The target is a DUF1579 domain-containing protein from a Candidatus Bathyarchaeota archaeon.

Target sequence: MQLIVEPSLLDKMVGRWVLRGTIARKAVVHDVNSDWVLGRHYVRIHEVSREKGTDGQSEYESMVFVARNDKGEYSCVWLDVFGGLSVLSIGAASQTGTELPFSFRNERGEVDLRNVFAYNPKDDSWEWRIDNIQNGLDKEFARVRLTRRETTESD

Starting nanobody, numbered sequentially along the chain: QVQLQESGGGLVQAGGSLRLSCAASGRGFNRLNIGWFRQAPGKEREFVATIKALRGRTYYTDSVKGRFTISRDNAKNTVYLQMNSLKPDDTAVYYCAAIYGFYDIYGSESDYDYWGQGTQVTVSS

The predicted pose of the binder on its target:
């Protein structure tokens, strides 16, 4: 049996990206740098807003660490500037097509947030879709697209 | 998903003090900008104070500066409004309001997505 191995969705995430779209009804532009780290066991996704607050600091920053286990199941830990690391910061996904639909659970064990990382192989871009789950209904929180960053565009 | 419940309102003499609480439920209290608005009879609802999620900065309307203090306790998922030197003009229904902390907000009610039911504060002469 020969395995035809395409690059994983994590391999496709690696690189430098510009994120554009809406988060919490606000138009945003963020810089995203993703790298294999810790002996290629994790992809670290580092996101920094270009928007700055009145104190001159970025309005948002996160680091997400993503891994795939031997069964092909994905887990992530979502760390951001608001703090509060807990089991609520752990997301889980099974790959669906070219998407990683991460689910996050509240303290009752119920999925209350979904963050889908959707890869588009036609143009080598990503869409990230974040929805709050309220009473079984998805409520849009973010719709953003990531495109590869040109070195002369943002530097 | 965010639910807000105010408490601590009541009747107080002019010059007295009162502390309002806003308890939040749902994911990510630490990511919420939380503020207080008030509405006196026959008036439009007005901004009182806000505390940002990011770095805990506070903002106050001019008429309450030096008398009111907003604070947050992330361990209890609660925001407090300490009201000192109360005046009859402070009589109003006080509302807690919240939005996720991607906004740089200063006092417009359109900046807030989630609202409590309100608690009455009455300041007598």

All structures and binding outcomes here are computed predictions, with no measurements behind them.

## Variant 1

With N30L in CDR1 and Y103H in CDR3, predicted affinity increases. Binder L30 gives up the asparagine's hydrogen bonds to the backbone of target F82 and G83 and only grazes that loop, while neighbouring binder R31 gains a bond to the G83 backbone. Binder H103 stays against target K26 but loses the tyrosine's contact with A24. These changes do not clearly explain the gain. The variant becomes the current lead.

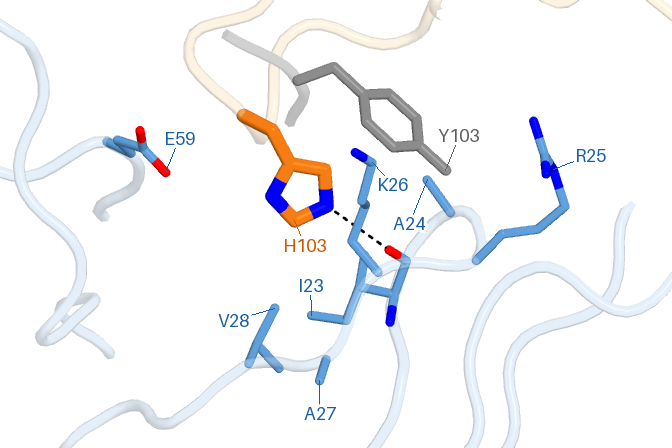
Y103H near target A24 and K26, with the old side chain gray, the new one orange and target residues blue. In every panel, a dashed line is a polar contact in that particular model; some don't hold up in repeat predictions, and the text doesn't count them.

## Variant 2

The CDR3 substitutions G101A, F102W and H103D rank worse than the current lead. Binder A101 settles against target F82, and binder D103 forms a salt bridge with target K26. Binder W102 keeps target I23 and Y60 but trades F82 and F141 for H30. The lost aromatic packing may outweigh the new charge pair, though no substitution is tested alone. None is kept.

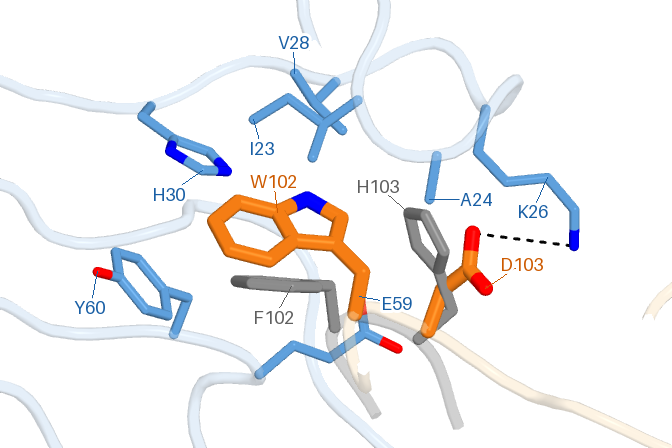
F102W and H103D with target I23, K26, H30 and Y60.

## Variant 3

Predicted affinity decreases sharply with R27K in CDR1, R55H in CDR2 and G101D in CDR3, and the nanobody cannot be placed reliably. In the current lead, which stays, binder R27 and R55 form salt bridges with target D112 and D55, respectively. Lysine preserves the charge, but a shorter, mostly neutral histidine probably cannot hold D55. Binder D101 might also be repelled by target E59.

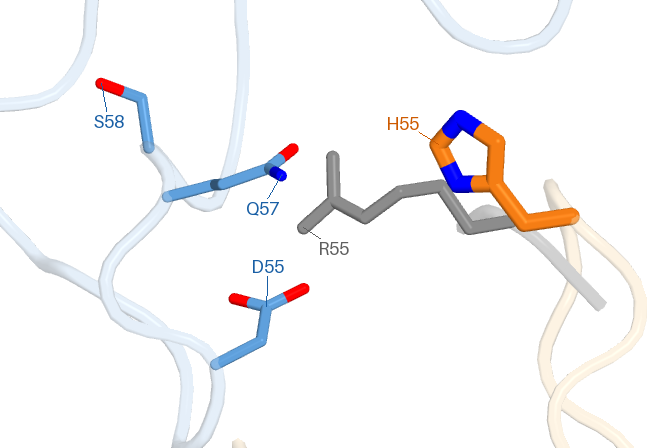
R55H laid onto the lead's pose, beside target D55, Q57 and S58.

## Variant 4

Combining R27G and L30F in CDR1 decreases predicted affinity. Binder G27 loses the arginine's salt bridge to target D112 and its hydrogen bonds to the backbone of target L88 and R105. Binder F30 rests against target G84, but binder R31 loses its bond to target G83. The added packing apparently fails to make up for these polar contacts, and the pair is dropped.

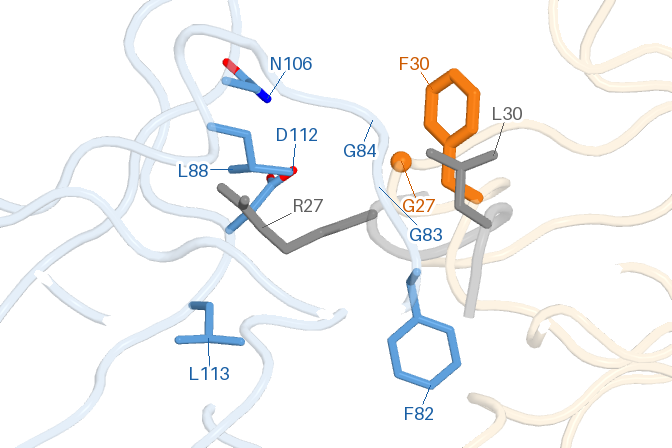
R27G and L30F with target G83, G84, L88 and D112.

## Variant 5

The CDR2 pair A53S and R55Y ranks far worse, with no dependable binding pose. In the current lead, binder A53 lies against target F82, where a polar hydroxyl may be unwelcome. Tyrosine at binder position 55 cannot reproduce the salt bridge to target D55. Either change could be responsible, and neither is carried forward.

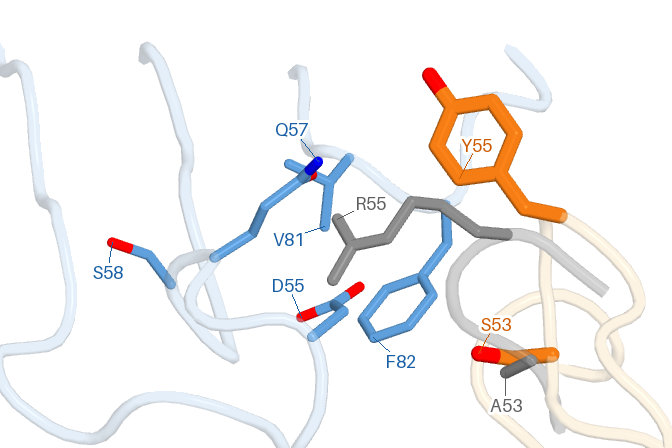
R55Y and A53S superimposed on the lead's pose, near target D55, Q57 and F82.

## Variant 6

L54P in CDR2 together with D104G in CDR3 ranks worse. Removing binder D104 relieves a like-charge approach to target E59, which now bonds to the binder G104 backbone and pairs with binder K52. However, binder P54 loses the leucine's contact with E59, binder F102 leaves target F141, and binder R31 loses its bond to target G83. Proline and glycine both alter backbone freedom, so the loops may have shifted. The current lead stands.

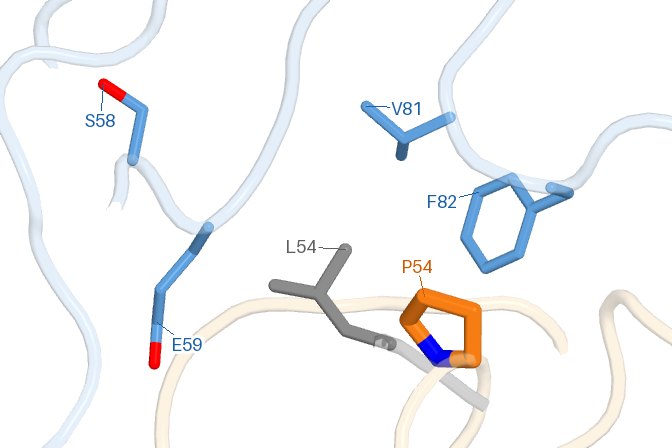
L54P beside target E59, V81 and F82.

## Variant 7

Predicted affinity decreases with R27Q in CDR1 plus D104Q and I105Q in CDR3. Binder Q104 replaces a likely repulsion from target E59 with a hydrogen bond, and binder position 105 has no stable contact before or after. Binder Q27 touches target L88 but loses the arginine's hydrogen bonds and its link to target D112, a plausible cost. The substitutions are discarded.

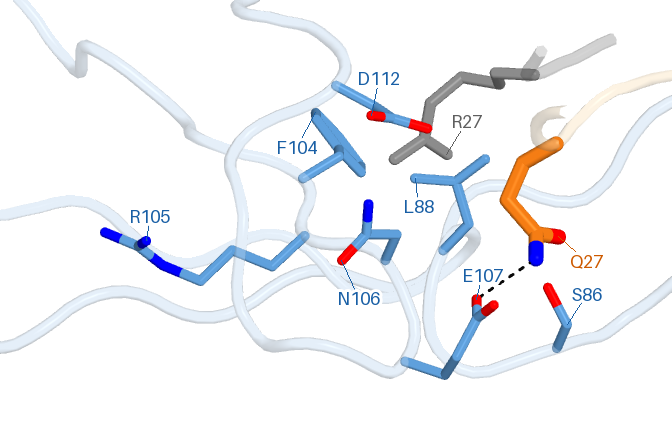
R27Q near target L88, R105 and D112.

## Variant 8

A variant with R55F and R57K in CDR2 and I105V in CDR3 ranks far worse, and its placement is uncertain. In the current lead, which is retained, binder R55 bonds to target D55 and Q57, and binder R57 to target T54. Phenylalanine can make neither of R55's bonds. Every replacement of R55 so far has left the pose unreliable, which implicates this arginine without isolating it.

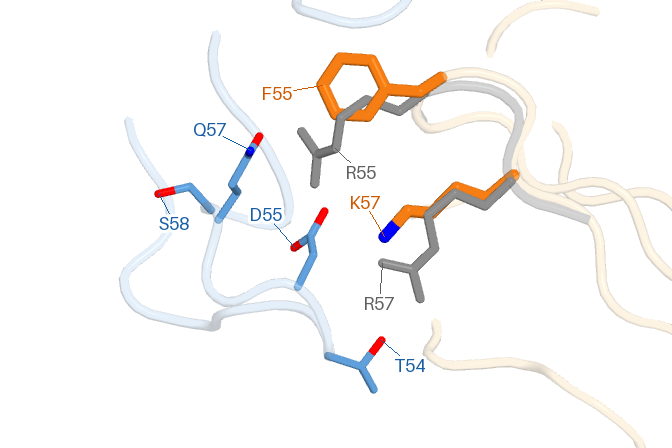
R55F and R57K laid onto the lead's pose, with target T54, D55 and Q57.

## Variant 9

R27M, L54F and G101P, one in each CDR, bring a large decrease in predicted affinity and are not kept. Without a trustworthy pose, only the old contacts offer clues. Binder M27 lacks the charge that paired with target D112, binder F54 may crowd target V81 and F82, and proline may forbid a CDR3 shape that glycine allows.

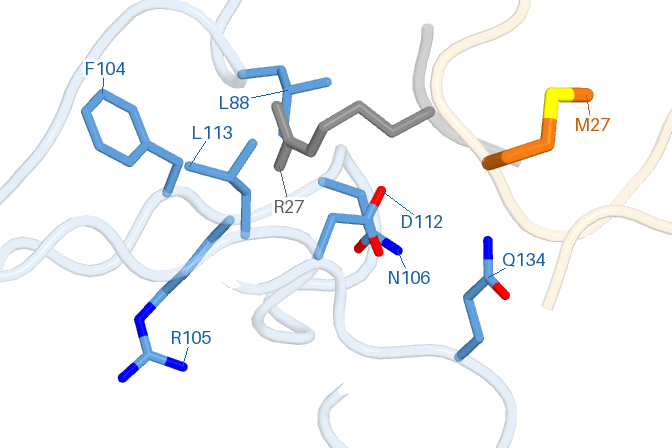
R27M with target L88, D112 and L113.

## Variant 10

Predicted affinity is about unchanged by R57A in CDR2 and F102Y in CDR3. Binder A57 drops the hydrogen bond to target T54, and bonds from binder R31 to target G83 and binder R55 to target Q57 also go. Binder Y102 keeps target I23, Y60 and F141, exchanges F82 for A24, and bonds through its backbone to K26. The losses may be minor or offset by these gains. The current lead remains.

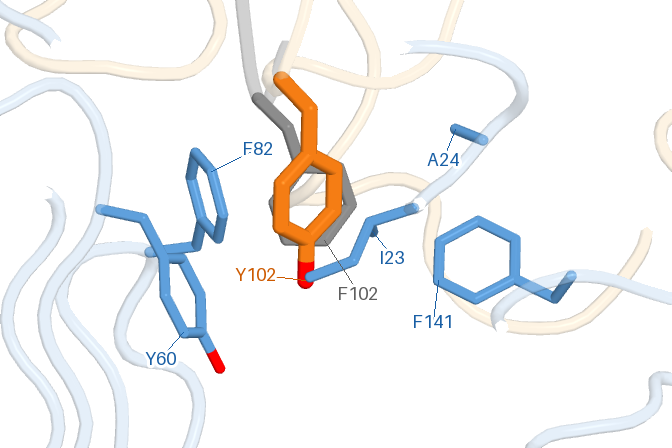
F102Y among target I23, A24, Y60, F82 and F141.

## Variant 11

R27S in CDR1, with Y100W and D113E in CDR3, ranks better. Binder S27 replaces the arginine's extensive contacts with a hydrogen bond to target D112, so arginine is dispensable in this combination. The larger ring of binder W100 keeps target F141 and also reaches A24. Binder E113 pairs with target K139 where the aspartate paired with R25, and binder D111 gains a salt bridge to target K26. Broader packing and charge pairing by CDR3 may explain the gain. All three substitutions enter the current lead.

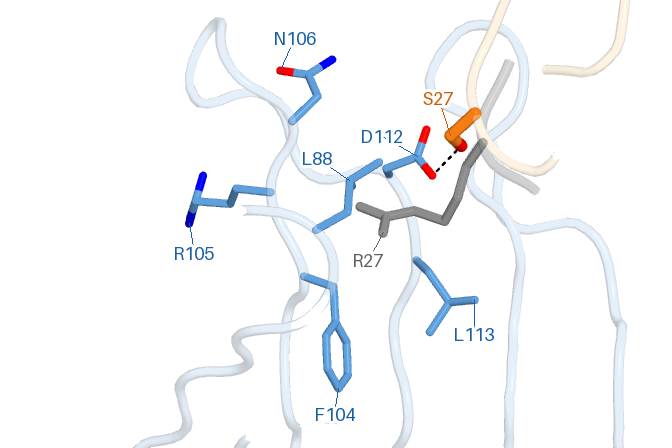
R27S beside target L88, R105 and D112.

## Variant 12

Adding N33D in CDR1 and I99Q and F102W in CDR3 increases predicted affinity. Binder positions 33 and 99 make no lasting target contact before or after, so any effect there is probably indirect. Binder W102 offers a larger ring to target I23, Y60, F82 and F141, retaining the whole cluster, unlike in variant 2. Binder Q1 gains hydrogen bonds to target D112, I133 and N135, while binder L54 leaves target E59. No single substitution can be credited, and the set is carried forward as the current lead.

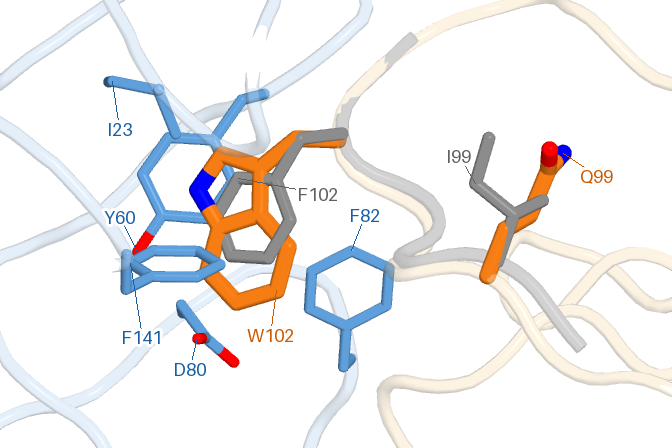
F102W and I99Q with target I23, Y60, D80, F82 and F141.

## Variant 13

With A53L in CDR2 and S110T in CDR3, the design ranks far worse and has no reliable docked position. Leucine may be too large for the space that binder A53 fills against target F82. Binder S110 bonds to target R25 through its backbone, an arrangement that branched threonine could disturb. Both substitutions are dropped.

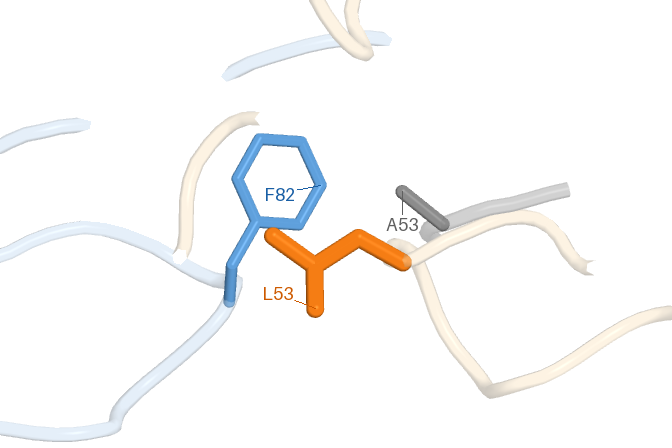
A53L next to target F82.

## Variant 14

L30N in CDR1 and W102F and H103Y in CDR3 restore starting residues, and predicted affinity decreases greatly. Binder N30 and Y103 recover their original hydrogen bonds, but the bond from binder H103 to the target I23 backbone goes, and binder F102 misses target F82. Binder Q1, V2 and R31 also lose bonds to target D112, Q134 and G83, respectively. The recovered bonds seem to be worth less than the wider fit of the current lead, which is kept.

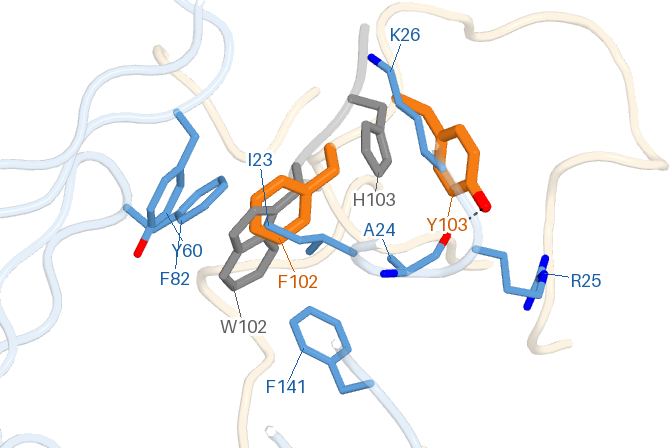
W102F and H103Y near target I23, A24, K26, Y60 and F82.

## Variant 15

The CDR3 substitutions I105D and Y114E rank far worse. In the current lead, binder I105 lies against target K26 and binder Y114 against target Q134. Binder D105 finds no stable partner despite that lysine, and binder E114 only skims target Q134 and K139. Binder Q1 and V2 also lose their bonds to target I133, Q134 and N135. Packing appears more useful here than added negative charge, and the lead is unchanged.

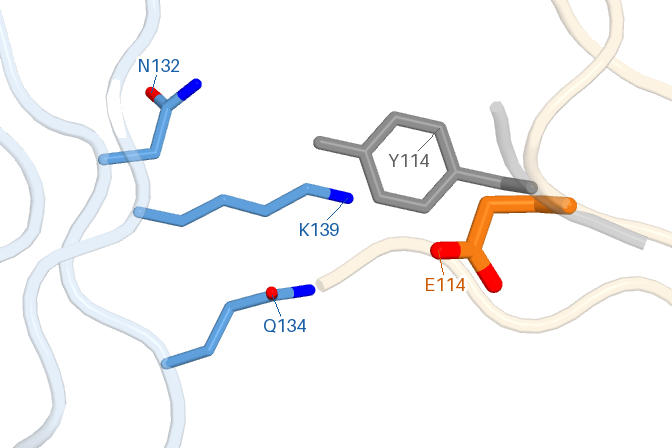
Y114E with target N132, Q134 and K139.

## Variant 16

Predicted affinity decreases with L54V in CDR2 and D111E in CDR3. Binder V54 still touches target V81 and F82, while binder E111 keeps the salt bridge to target K26 and adds a backbone bond to R25. CDR2 gains contacts with target T54, D55 and S58, but binder Q1 loses its bonds to target D112, I133 and N135. A shift of the whole nanobody may therefore be the cost. Neither substitution is retained.

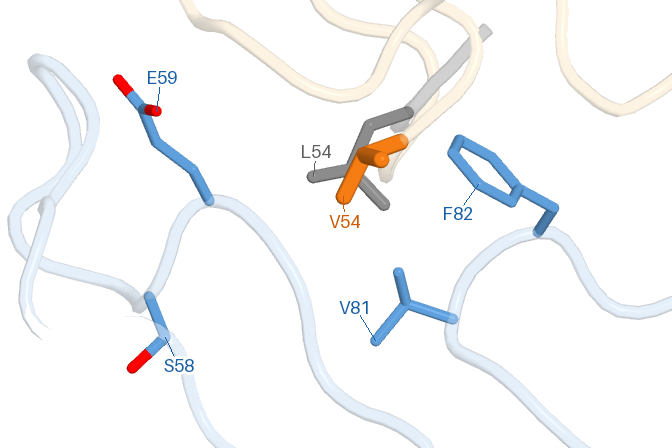
L54V beside target S58, V81 and F82.

## Variant 17

R31I in CDR1, L54P in CDR2 and Y114Q in CDR3 together rank far worse, yielding no convincing pose. Isoleucine cannot replace the salt bridge from binder R31 to target D80 or its side-chain bond to G83. Proline may distort CDR2, and glutamine removes the ring lying against target Q134. Their effects cannot be separated, and the current lead stands.

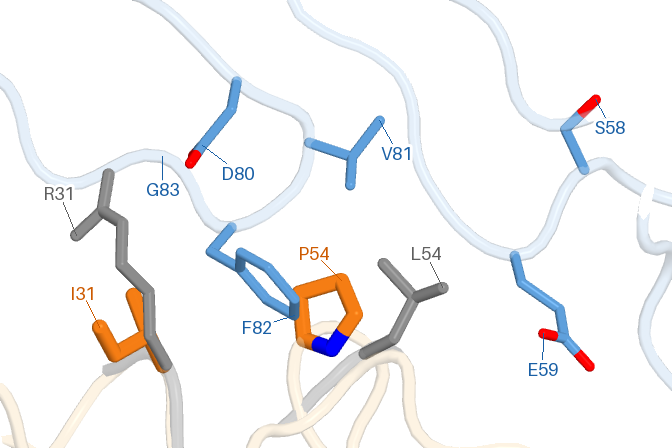
L54P and R31I overlaid on the lead's pose, with target D80, V81, F82 and G83.

## Overall best design

Variant 12 is the best design, ranking far better than the start and having a confidently predicted interface. It carries R27S, N30L, N33D, I99Q, Y100W, F102W, Y103H and D113E.

Final sequence: QVQLQESGGGLVQAGGSLRLSCAASGSGFLRLDIGWFRQAPGKEREFVATIKALRGRTYYTDSVKGRFTISRDNAKNTVYLQMNSLKPDDTAVYYCAAQWGWHDIYGSESDYEYWGQGTQVTVSS

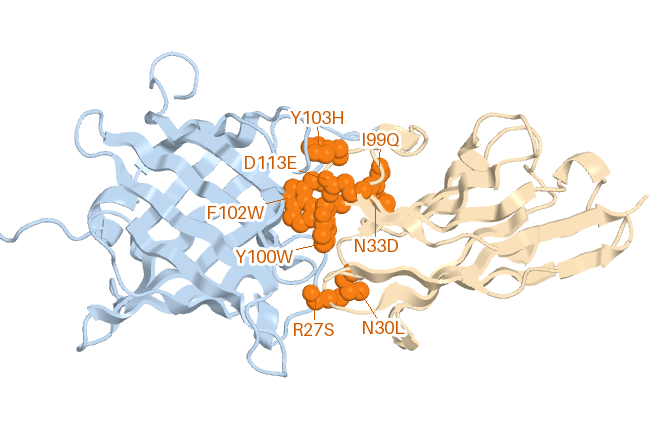
The final complex, with the target pale blue, the binder pale orange and side chains that differ from the start as orange spheres.

## What this target wants

The predictions favor an aromatic core in CDR3, with binder W100 against target A24 and F141, and binder W102 among target I23, Y60, F82 and F141. A small A53 and an aliphatic L54 on the binder also meet target F82. Binder L30 and H103 are favored as a pair over the starting residues. Since every variant combines substitutions, preferences at single positions are inferences.

Around this core, the predictions favor complementary charges: binder R31 and R55 for target D80 and D55, and binder D111 and E113 for target K26 and R25, the partner of E113 in the final model. Binder position 27 can be as small as serine, which still bonds to target D112. Binder I105 and Y114 supply packing against target K26 and Q134, and the best design also bonds its N-terminus to the target segment from I133 to N135.

The predictions argue against removing binder R55 or, on thinner evidence, R31. They also disfavor enlarging binder A53 or G101, replacing L54, and making positions 105 and 114 acidic together. A local improvement needs checking against the whole interface: both variants that relieve the like-charge contact between binder D104 and target E59 lose contacts elsewhere and rank worse.